The surface in question belongs to a bacterial protein, the addiction module antitoxin RelB, and is formed by helices and neighbouring strands that mix hydrophobic and charged side chains. A nanobody covers it. Every structure and outcome here comes from computer modelling, with no experimental check.

Target: MAVTFTVRYHSKVVADDIPALSPTWKERVRGAVESKLTLTPENYGKPLRQSLHGYRKLRVGDYRVVFRIERETVYVLAILHRSVVYKKAEERVKGKTF

Starting nanobody: QVQLQESGGGLVQAGGSLRLSCAASGSTFGIVYMGWYRQAPGKEREQVAGIRSNGITNYADSVKGRFTISRDNDTVYLQMNSLKPEDTAVYYCAAEQPVGPWSDRLIRYWGQGTQVTVSS

The predicted pose of the binder on its target:
Amino acid sequence: MAVTFTVRYHSKVVADDIPALSPTWKERVRGAVESKLTLTPENYGKPLRQSLHGYRKLRVGDYRVVFRIERETVYVLAILHRSVVYKKAEERVKGKTF
Amino acid sequence: QVQLQESGGGLVQAGGSLRLSCAASGSTFGIVYMGWYRQAPGKEREQVAGIRSNGITNYADSVKGRFTISRDNDTVYLQMNSLKPEDTAVYYCAAEQPVGPWSDRLIRYWGQGTQVTVSS
């Protein structure tokens, strides 16, 4: 039986990031998270360094999904445009509000 | 099950100031909006001020320039200056969160209210 990962979202992802997406981008990013990160999340995303060590970055067009894997849970730290994702993700990892 | 804890109401003379606070707890999906509403006897509840998680604020015309809303994470404050007897009301804290991470549908939660009385 395949293991299904639970996805948990940082409060700012739900409050800020997702509502700021256009309807089209919301559908595309949701699809990527639910199809890629719930079954084999370790196969996706590039590892990040320094303050974001332990996190990975999944590319969805111009957007990035910053996440980490712990046991059978994926923690999504940020869903932001590539131009701002690193700075904001770094700010969030210091707060750790999941 | 968002829970709202209000404080700061009371009796004050006209021209005085009060600061209301409201702390939200128990949010699962993040609070996208917090705000203050008020209801005077015999009147409908009206929005006083609101603040979104991105910092955007709004105010009722009757309080602009006198009241300031601010937010620190899931705690919202209402600084009320130059109070008038017309500001006398029960003040309610409100918070909204989505029903799920990808949903546009919001659930609104209310505090129990705190009485503000402004005497002349």

Numbering is sequential along each chain. The nanobody's Trp102, in CDR3, lies among the target's Tyr9, Ile18, Lys26, Val29, Arg30 and Ile79, while its Asp104 pairs with the target's Lys26. CDR1 and CDR2 reach the target's Ala15 and Asp16. Each variant is built on the best design so far, the incumbent, and replacements are always in the nanobody.

## Variant 1

CDR1 takes valine in place of Ile31, which has no steady target contact, and serine in place of Val32, which rests on the target's Ala15. CDR3 takes valine in place of Pro101, which meets the target's Tyr9. Where does this land relative to the starting design?

Prediction: Above it, so all three stay. Val31 grazes Ala15, Ser32 still rests there, and Val101 adds the target's Val14, which the nanobody's Pro98 releases. The nanobody's Phe29 gains the target's Ser11. Better hydrophobic fit may contribute, but no replacement is isolated.

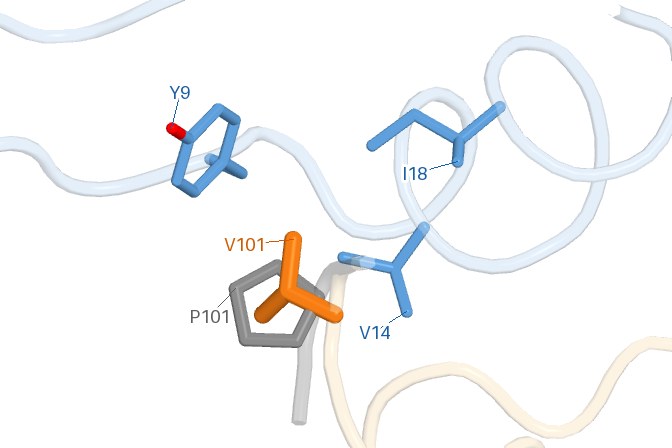
Valine in place of Pro101 near the target's Tyr9, Val14 and Ile18, with old side chain gray, new orange and target residues blue. In every panel, a dashed line is a polar contact in that particular model; the text counts only contacts that most of the models share.

## Variant 2

Phe29 in CDR1 lies against the target's His10, Ser11 and Val14. Is tyrosine in place of Phe29 good or bad for binding?

Prediction: Good, and it is kept. Tyr29 retains Ser11 and Val14 and hydrogen-bonds to the backbone of the target's Tyr9, so the hydroxyl probably anchors the ring. The nanobody's Gly30 backbone also bonds to Ser11, and its Pro98 regains Val14.

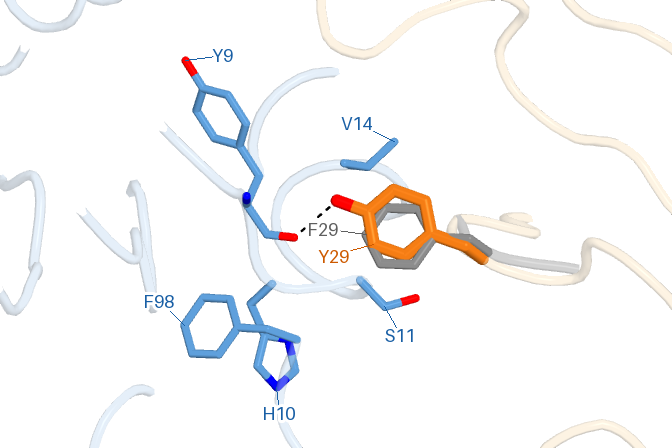
Tyrosine in place of Phe29, beside the target's Tyr9, His10, Ser11 and Val14.

## Variant 3

Take histidine in place of Asn54, a CDR2 residue touching the target's Asp16, and arginine in place of Gln97, a CDR3 residue without steady target contact. Which binds more strongly, variant or incumbent?

Prediction: The variant appears stronger and takes over. His54 stays against Asp16, Arg97 finds no steady partner, and the nanobody's Tyr29 gains the target's His10. Histidine may suit an acidic neighbour, though the contacts explain little.

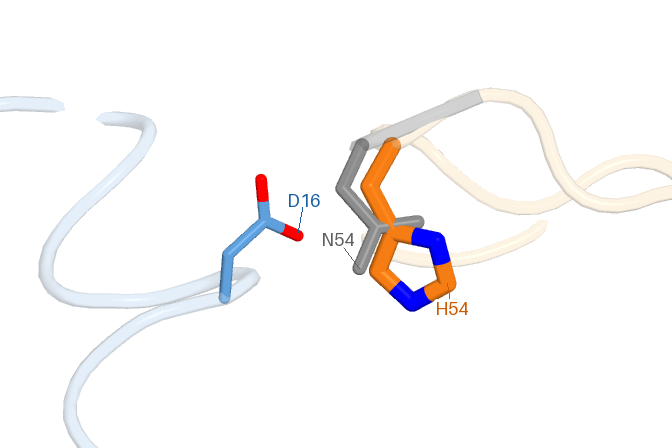
Histidine in place of Asn54, beside the target's Asp16.

## Variant 4

In CDR3, Pro98 touches the target's Val14, Val101 its Tyr9 and Val14, and Ser103 brushes its Lys26. True or false: lysine in place of Pro98, proline in place of Val101 and aspartate in place of Ser103 strengthen binding.

Prediction: False; binding gets much weaker. Lys98 bonds to Val14's backbone and reaches the target's Pro19, and Pro101 keeps valine's partners. Asp103 has no steady contact, and the nanobody's Gly30 loses its hydrogen bond. Moving a proline may reshape the loop unfavourably.

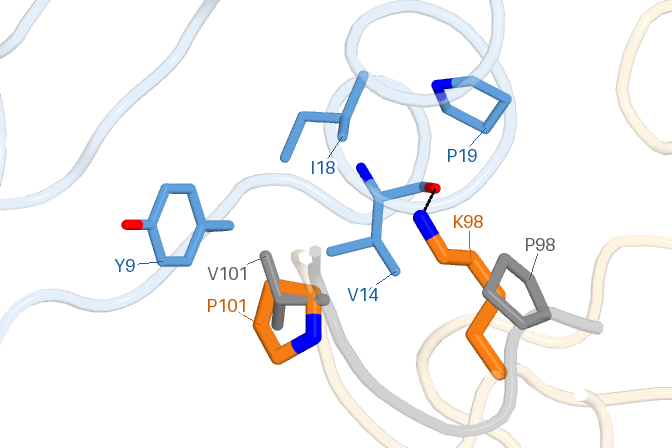
Proline in place of Val101 and lysine in place of Pro98, near the target's Tyr9, Val14 and Pro19.

## Variant 5

Consider phenylalanine in place of Tyr29, valine in place of Ser53 and glutamate in place of Asp104. The old residues bond, respectively, to the target's Tyr9 backbone, its Lys12 and Asp16, and its Lys26. Is this worth pursuing?

Prediction: No, it binds far worse, and the model cannot place it reliably. Removing hydrogen-bonding hydroxyls from both CDR1 and CDR2 is a plausible cause.

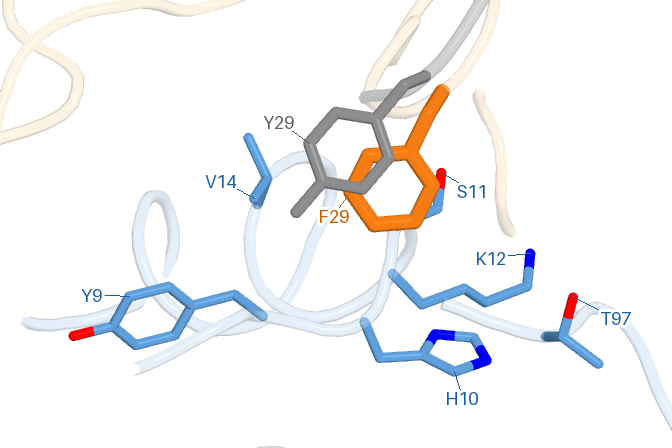
Phenylalanine in place of Tyr29, laid onto the earlier pose near the target's Tyr9, Ser11 and Val14.

## Variant 6

Ser32 sits against the target's Ala15, and Pro98 against its Val14. What is the effect of tyrosine in place of Ser32 with aspartate in place of Pro98?

Prediction: Negative, strongly so, with no dependable binding position. A bulky ring might crowd the target helix, and a carboxylate is a poor partner for valine; either could be responsible.

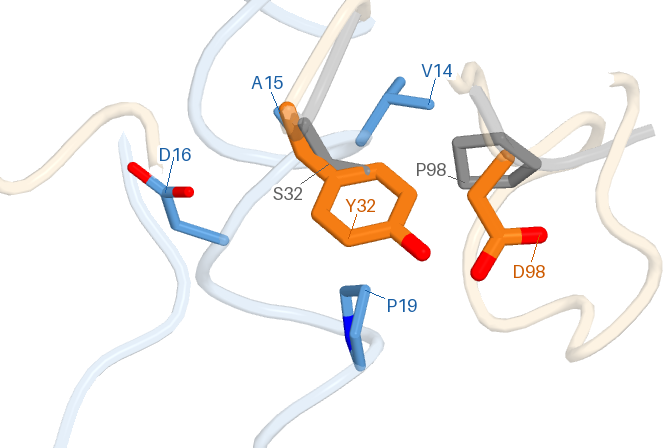
Tyrosine in place of Ser32 and aspartate in place of Pro98, laid onto the earlier pose near the target's Val14 and Ala15.

## Variant 7

Trp102 hydrogen-bonds to the target's Tyr9 and nestles between that residue and Ile18, Lys26, Val29, Arg30 and Ile79. Where does glutamine in place of Trp102 land relative to the incumbent?

Prediction: Far below it, with no trustworthy complex. Glutamine can donate a hydrogen bond but lacks the broad indole ring, which probably anchors the nanobody in this largely hydrophobic pocket.

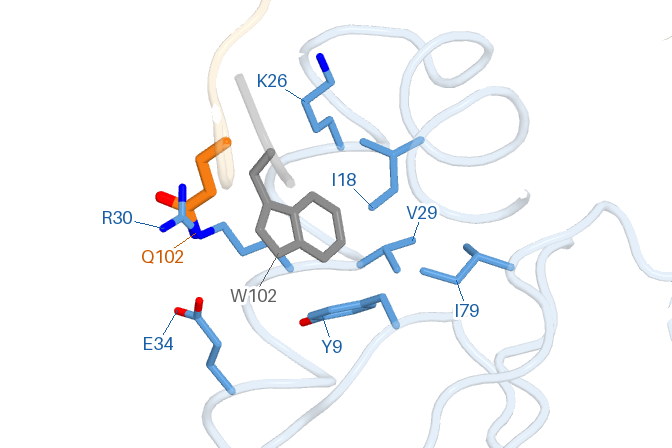
Glutamine in place of Trp102, laid onto the earlier pose among the target's Tyr9, Ile18, Lys26, Val29, Arg30 and Ile79.

## Variant 8

Tyr29 bonds to the target's Tyr9 backbone and covers its His10, Ser11 and Val14. Good or bad for binding: glutamine in place of Tyr29?

Prediction: Bad. Gln29 preserves the hydrogen bond and the Ser11 contact but gives up His10 and Val14, suggesting that the ring's surface matters too.

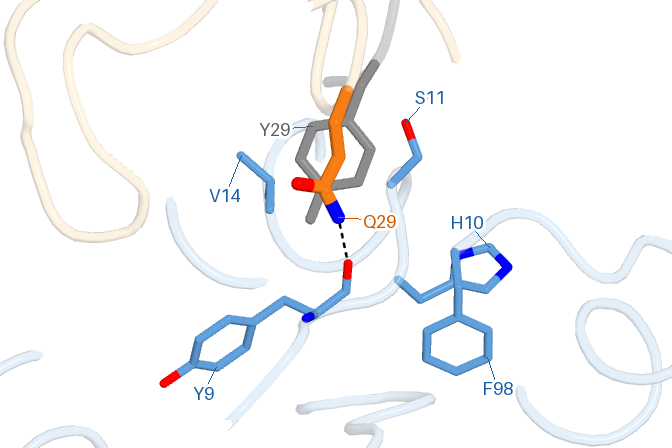
Glutamine in place of Tyr29, near the target's Tyr9, His10, Ser11 and Val14.

## Variant 9

Gly30 bonds through its backbone to the target's Ser11, and Ser53 bonds to the target's Lys12 and Asp16. Rank phenylalanine in place of Gly30 plus aspartate in place of Ser53 against the incumbent.

Prediction: The incumbent binds much more strongly. Phe30 meets the target's Val14, Asp53 merely skims its Ala15, and the old bonds vanish. The nanobody's His54 gains a bond to Asp16, but its Tyr29 leaves Val14 and its Ser32 leaves Ala15. Crowding in CDR1 or repulsion from Asp16 could explain this.

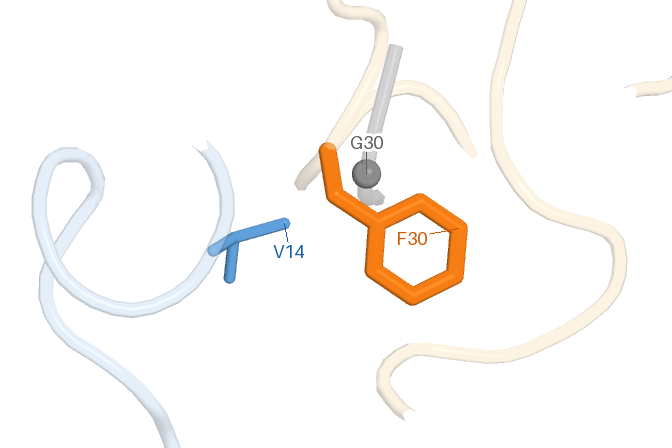
Phenylalanine in place of Gly30 near the target's Val14, with the old binder laid onto the new pose.

## Variant 10

Tyr29 offers a hydrogen bond to the target's Tyr9 backbone and a ring to its His10, Ser11 and Val14. True or false: phenylalanine in place of Tyr29, alone, strengthens binding.

Prediction: False; binding weakens. Phe29 keeps those ring contacts and adds the target's Phe98, but the bond is gone. Together with the glutamine result, this implies that the site wants both ring and hydroxyl.

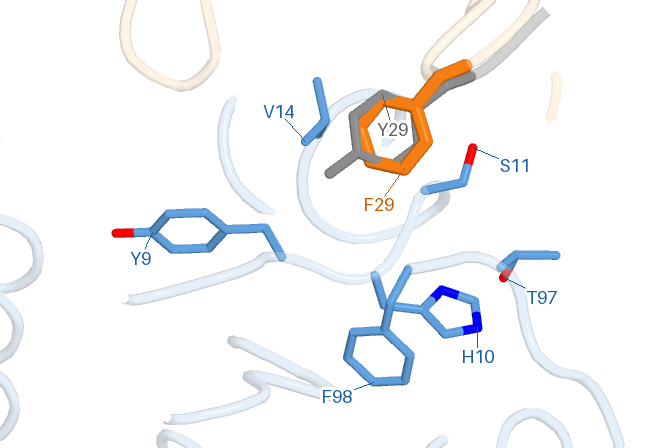
Phenylalanine in place of Tyr29, near the target's Tyr9, Ser11, Val14 and Phe98.

## Variant 11

Try tryptophan in place of Tyr29, which bonds to the target's Tyr9 backbone, and glutamate in place of Asp104, which forms a salt bridge with its Lys26. Is the pair worth pursuing?

Prediction: No, it binds worse. Glu104 maintains the bridge, while Trp29 contacts the target's Tyr9, Ser11 and Val14 without the backbone bond. That loss is the likelier cause, although glutamate is untested alone.

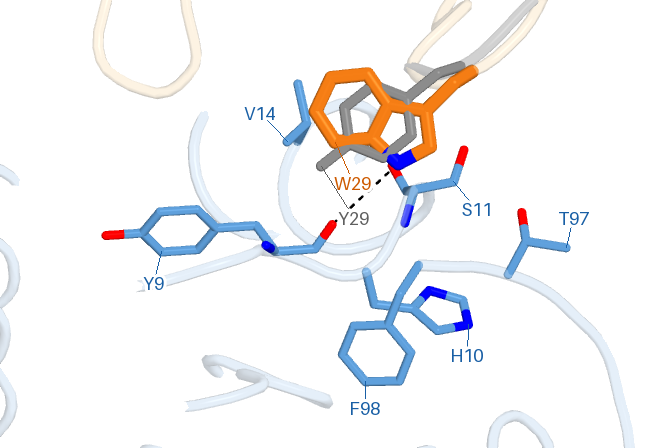
Tryptophan in place of Tyr29, near the target's Tyr9, Ser11 and Val14.

## Variant 12

Ser32 adjoins the target's Ala15, and Val101 its Tyr9 and Val14. What is the effect of glutamate in place of Ser32 with phenylalanine in place of Val101?

Prediction: Sharply negative, and the pose is uncertain. Both side chains grow at positions already touching the target, so either may be too large.

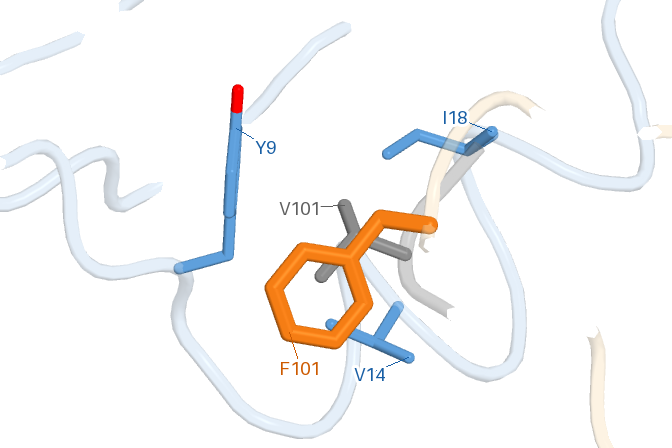
Phenylalanine in place of Val101, near the target's Tyr9, Val14 and Ile18.

## Variant 13

Combine phenylalanine in place of Tyr29, bonded to the target's Tyr9 backbone, with glutamate in place of Val101, nestled against its Tyr9 and Val14. Where does this land relative to the incumbent?

Prediction: Far below it. Phe29 loses the bond, and Glu101 keeps valine's neighbours. Phenylalanine alone costs less, so a charge against this hydrophobic patch probably adds to the damage.

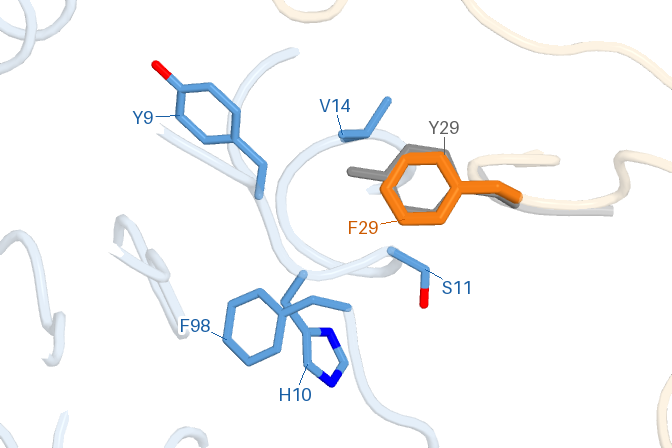
Phenylalanine in place of Tyr29, near the target's Tyr9, His10, Ser11 and Val14.

## Variant 14

Ser32 meets the target's Ala15, and His54 its Asp16. Good or bad: valine in place of Ser32 with serine in place of His54?

Prediction: Very bad. Val32 still meets Ala15, but Ser54 scarcely reaches Asp16, and the nanobody's Tyr29 loses the target's His10. Extra bulk at 32 and lost coverage at 54 may both count.

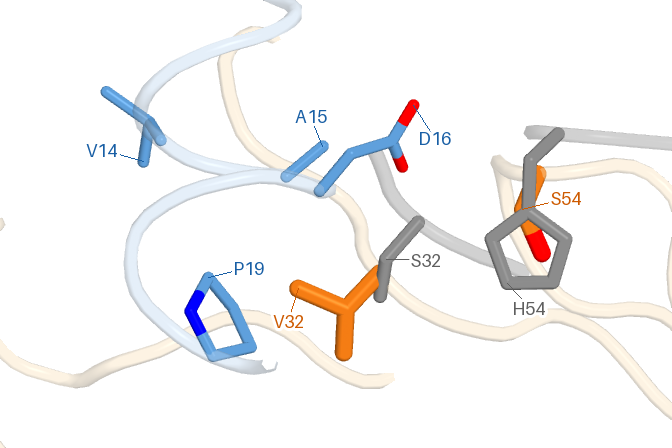
Valine in place of Ser32 and serine in place of His54, near the target's Ala15 and Asp16.

## Variant 15

Take tyrosine in place of Ser53, which bonds to the target's Lys12 and Asp16, and threonine in place of Leu106, a CDR3 residue without steady target contact. Which binds more strongly, variant or incumbent?

Prediction: The variant appears stronger, and both replacements carry forward. Tyr53 trades serine's bonds for contact with the target's Asp16, Pro19 and Ala20, and the nanobody's His54 gains a backbone bond to Asp16. Thr106 has no steady partner, so broader coverage by CDR2 is the likelier, though unproven, explanation.

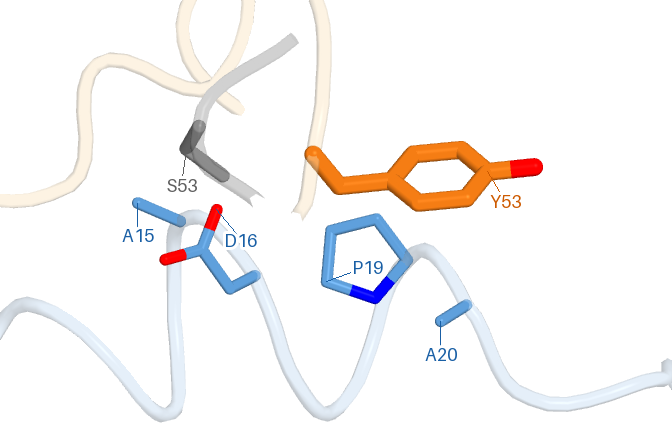
Tyrosine in place of Ser53 near the target's Asp16, Pro19 and Ala20, with the old binder laid onto the new pose.

## Variant 16

Ser32 touches the target's Ala15, and Tyr53 its Asp16, Pro19 and Ala20. True or false: isoleucine in place of Ser32 and phenylalanine in place of Tyr53 strengthen binding.

Prediction: False; binding falls steeply. Ile32 keeps Ala15, while Phe53 loses Asp16. The nanobody's Gly30 and Pro98 release the target's Ser11 and Val14, suggesting a disturbance that spreads across loops.

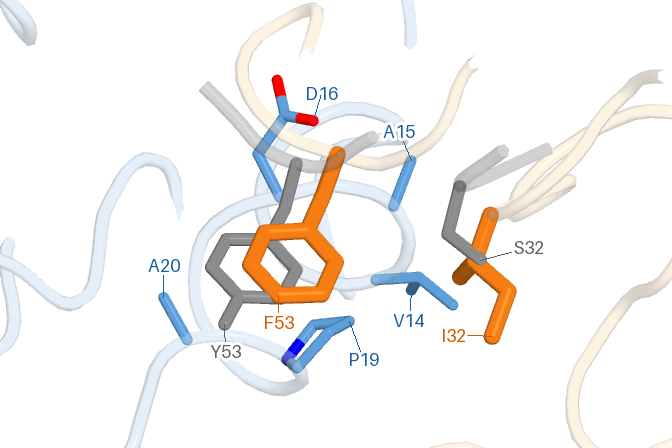
Phenylalanine in place of Tyr53 and isoleucine in place of Ser32, near the target's Ala15, Asp16, Pro19 and Ala20.

## Variant 17

Val31 grazes the target's Ala15, and Gly100 in CDR3 has no steady target contact. Is isoleucine in place of Val31 with serine in place of Gly100 worth pursuing?

Prediction: Not for binding, which is about unchanged, so the incumbent stays. Both positions remain peripheral, which probably explains the tolerance. The nanobody's Gly30 loses its hydrogen bond without evident cost.

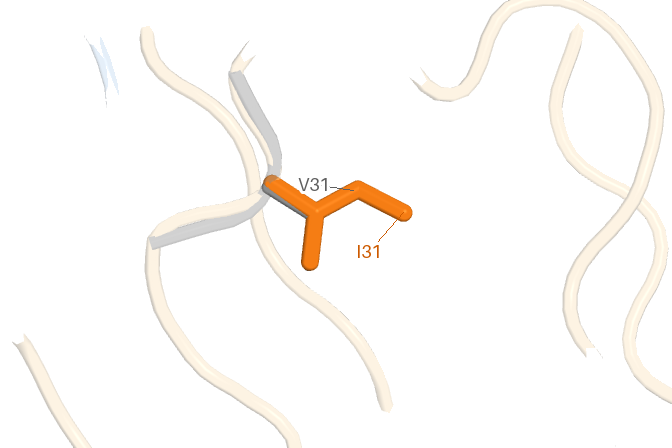
Isoleucine in place of Val31, with no target residue close enough to be drawn.

## Variant 18

Ser32 rests on the target's Ala15. What is the effect of isoleucine in place of Ser32, alone?

Prediction: Negative, by a wide margin. Ile32 adds the target's Pro19, yet the nanobody's Gly30 and Pro98 again lose their partners. The larger side chain probably wedges the surfaces apart. This replacement suffices for a large loss, leaving the cost of Phe53 unknown.

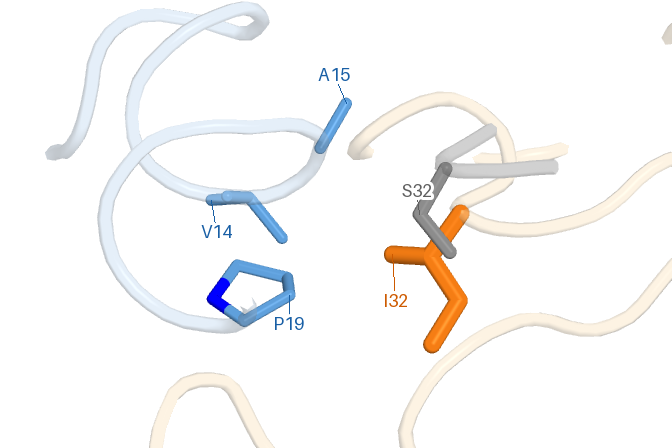
Isoleucine in place of Ser32, near the target's Val14, Ala15 and Pro19.

## Variant 19

Tyr53 covers the target's Asp16, Pro19 and Ala20, and His54 both touches and hydrogen-bonds to Asp16. Where does serine in place of Tyr53 with glycine in place of His54 land relative to the incumbent?

Prediction: Below it. Ser53 bonds to Asp16, but Gly54 hardly reaches it, and Pro19 and Ala20 are released. The new bond apparently cannot make up for the lost rings and His54's bonds.

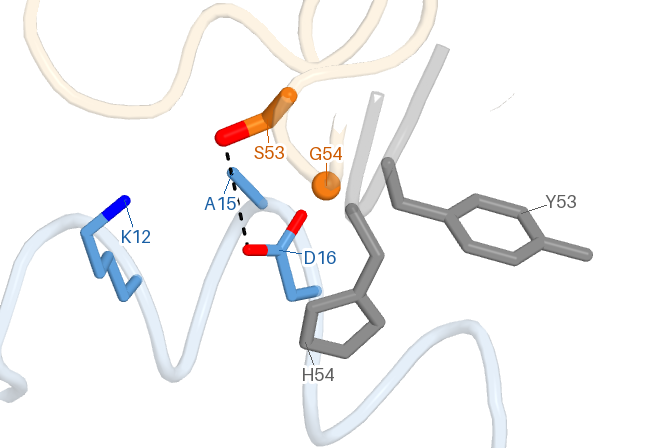
Serine in place of Tyr53 and glycine in place of His54 near the target's Lys12, Ala15 and Asp16, with the old binder laid onto the new pose.

## What the target wants

The best design is variant 15, predicted to bind far better than the start, with a confidently modelled interface.

Final nanobody: QVQLQESGGGLVQAGGSLRLSCAASGSTYGVSYMGWYRQAPGKEREQVAGIRYHGITNYADSVKGRFTISRDNDTVYLQMNSLKPEDTAVYYCAAERPVGVWSDRTIRYWGQGTQVTVSS

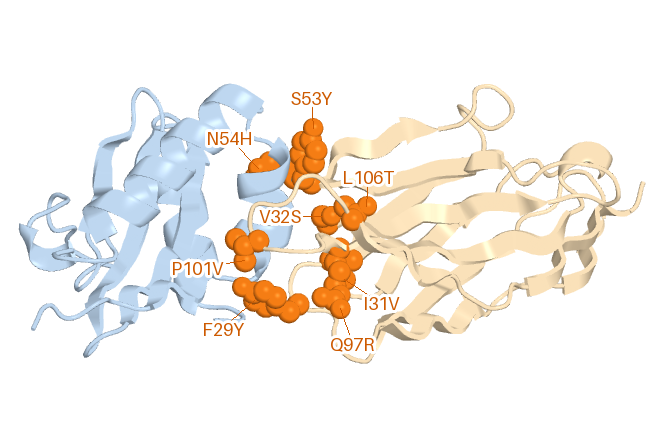
The final complex, target pale blue and nanobody pale orange, with side chains that differ from the start as orange spheres.

The predictions favor tryptophan at nanobody position 102, filling the pocket around the target's Tyr9 and Ile18, and tyrosine at 29, supplying both a ring and a bond to Tyr9's backbone. Position 32, facing the target's Ala15, does best with a small serine.

With less certainty, since these positions change only alongside others, they favor a compact hydrophobic valine at 101 and proline at 98 against the target's Val14, tyrosine at 53 and histidine at 54 along its Asp16, Pro19 and Ala20, and glycine at 30. Aspartate at 104 supplies a salt bridge to the target's Lys26.

They argue against bulk at 32, charge at 101, and giving up the ring at 102 or either ring or hydroxyl at 29.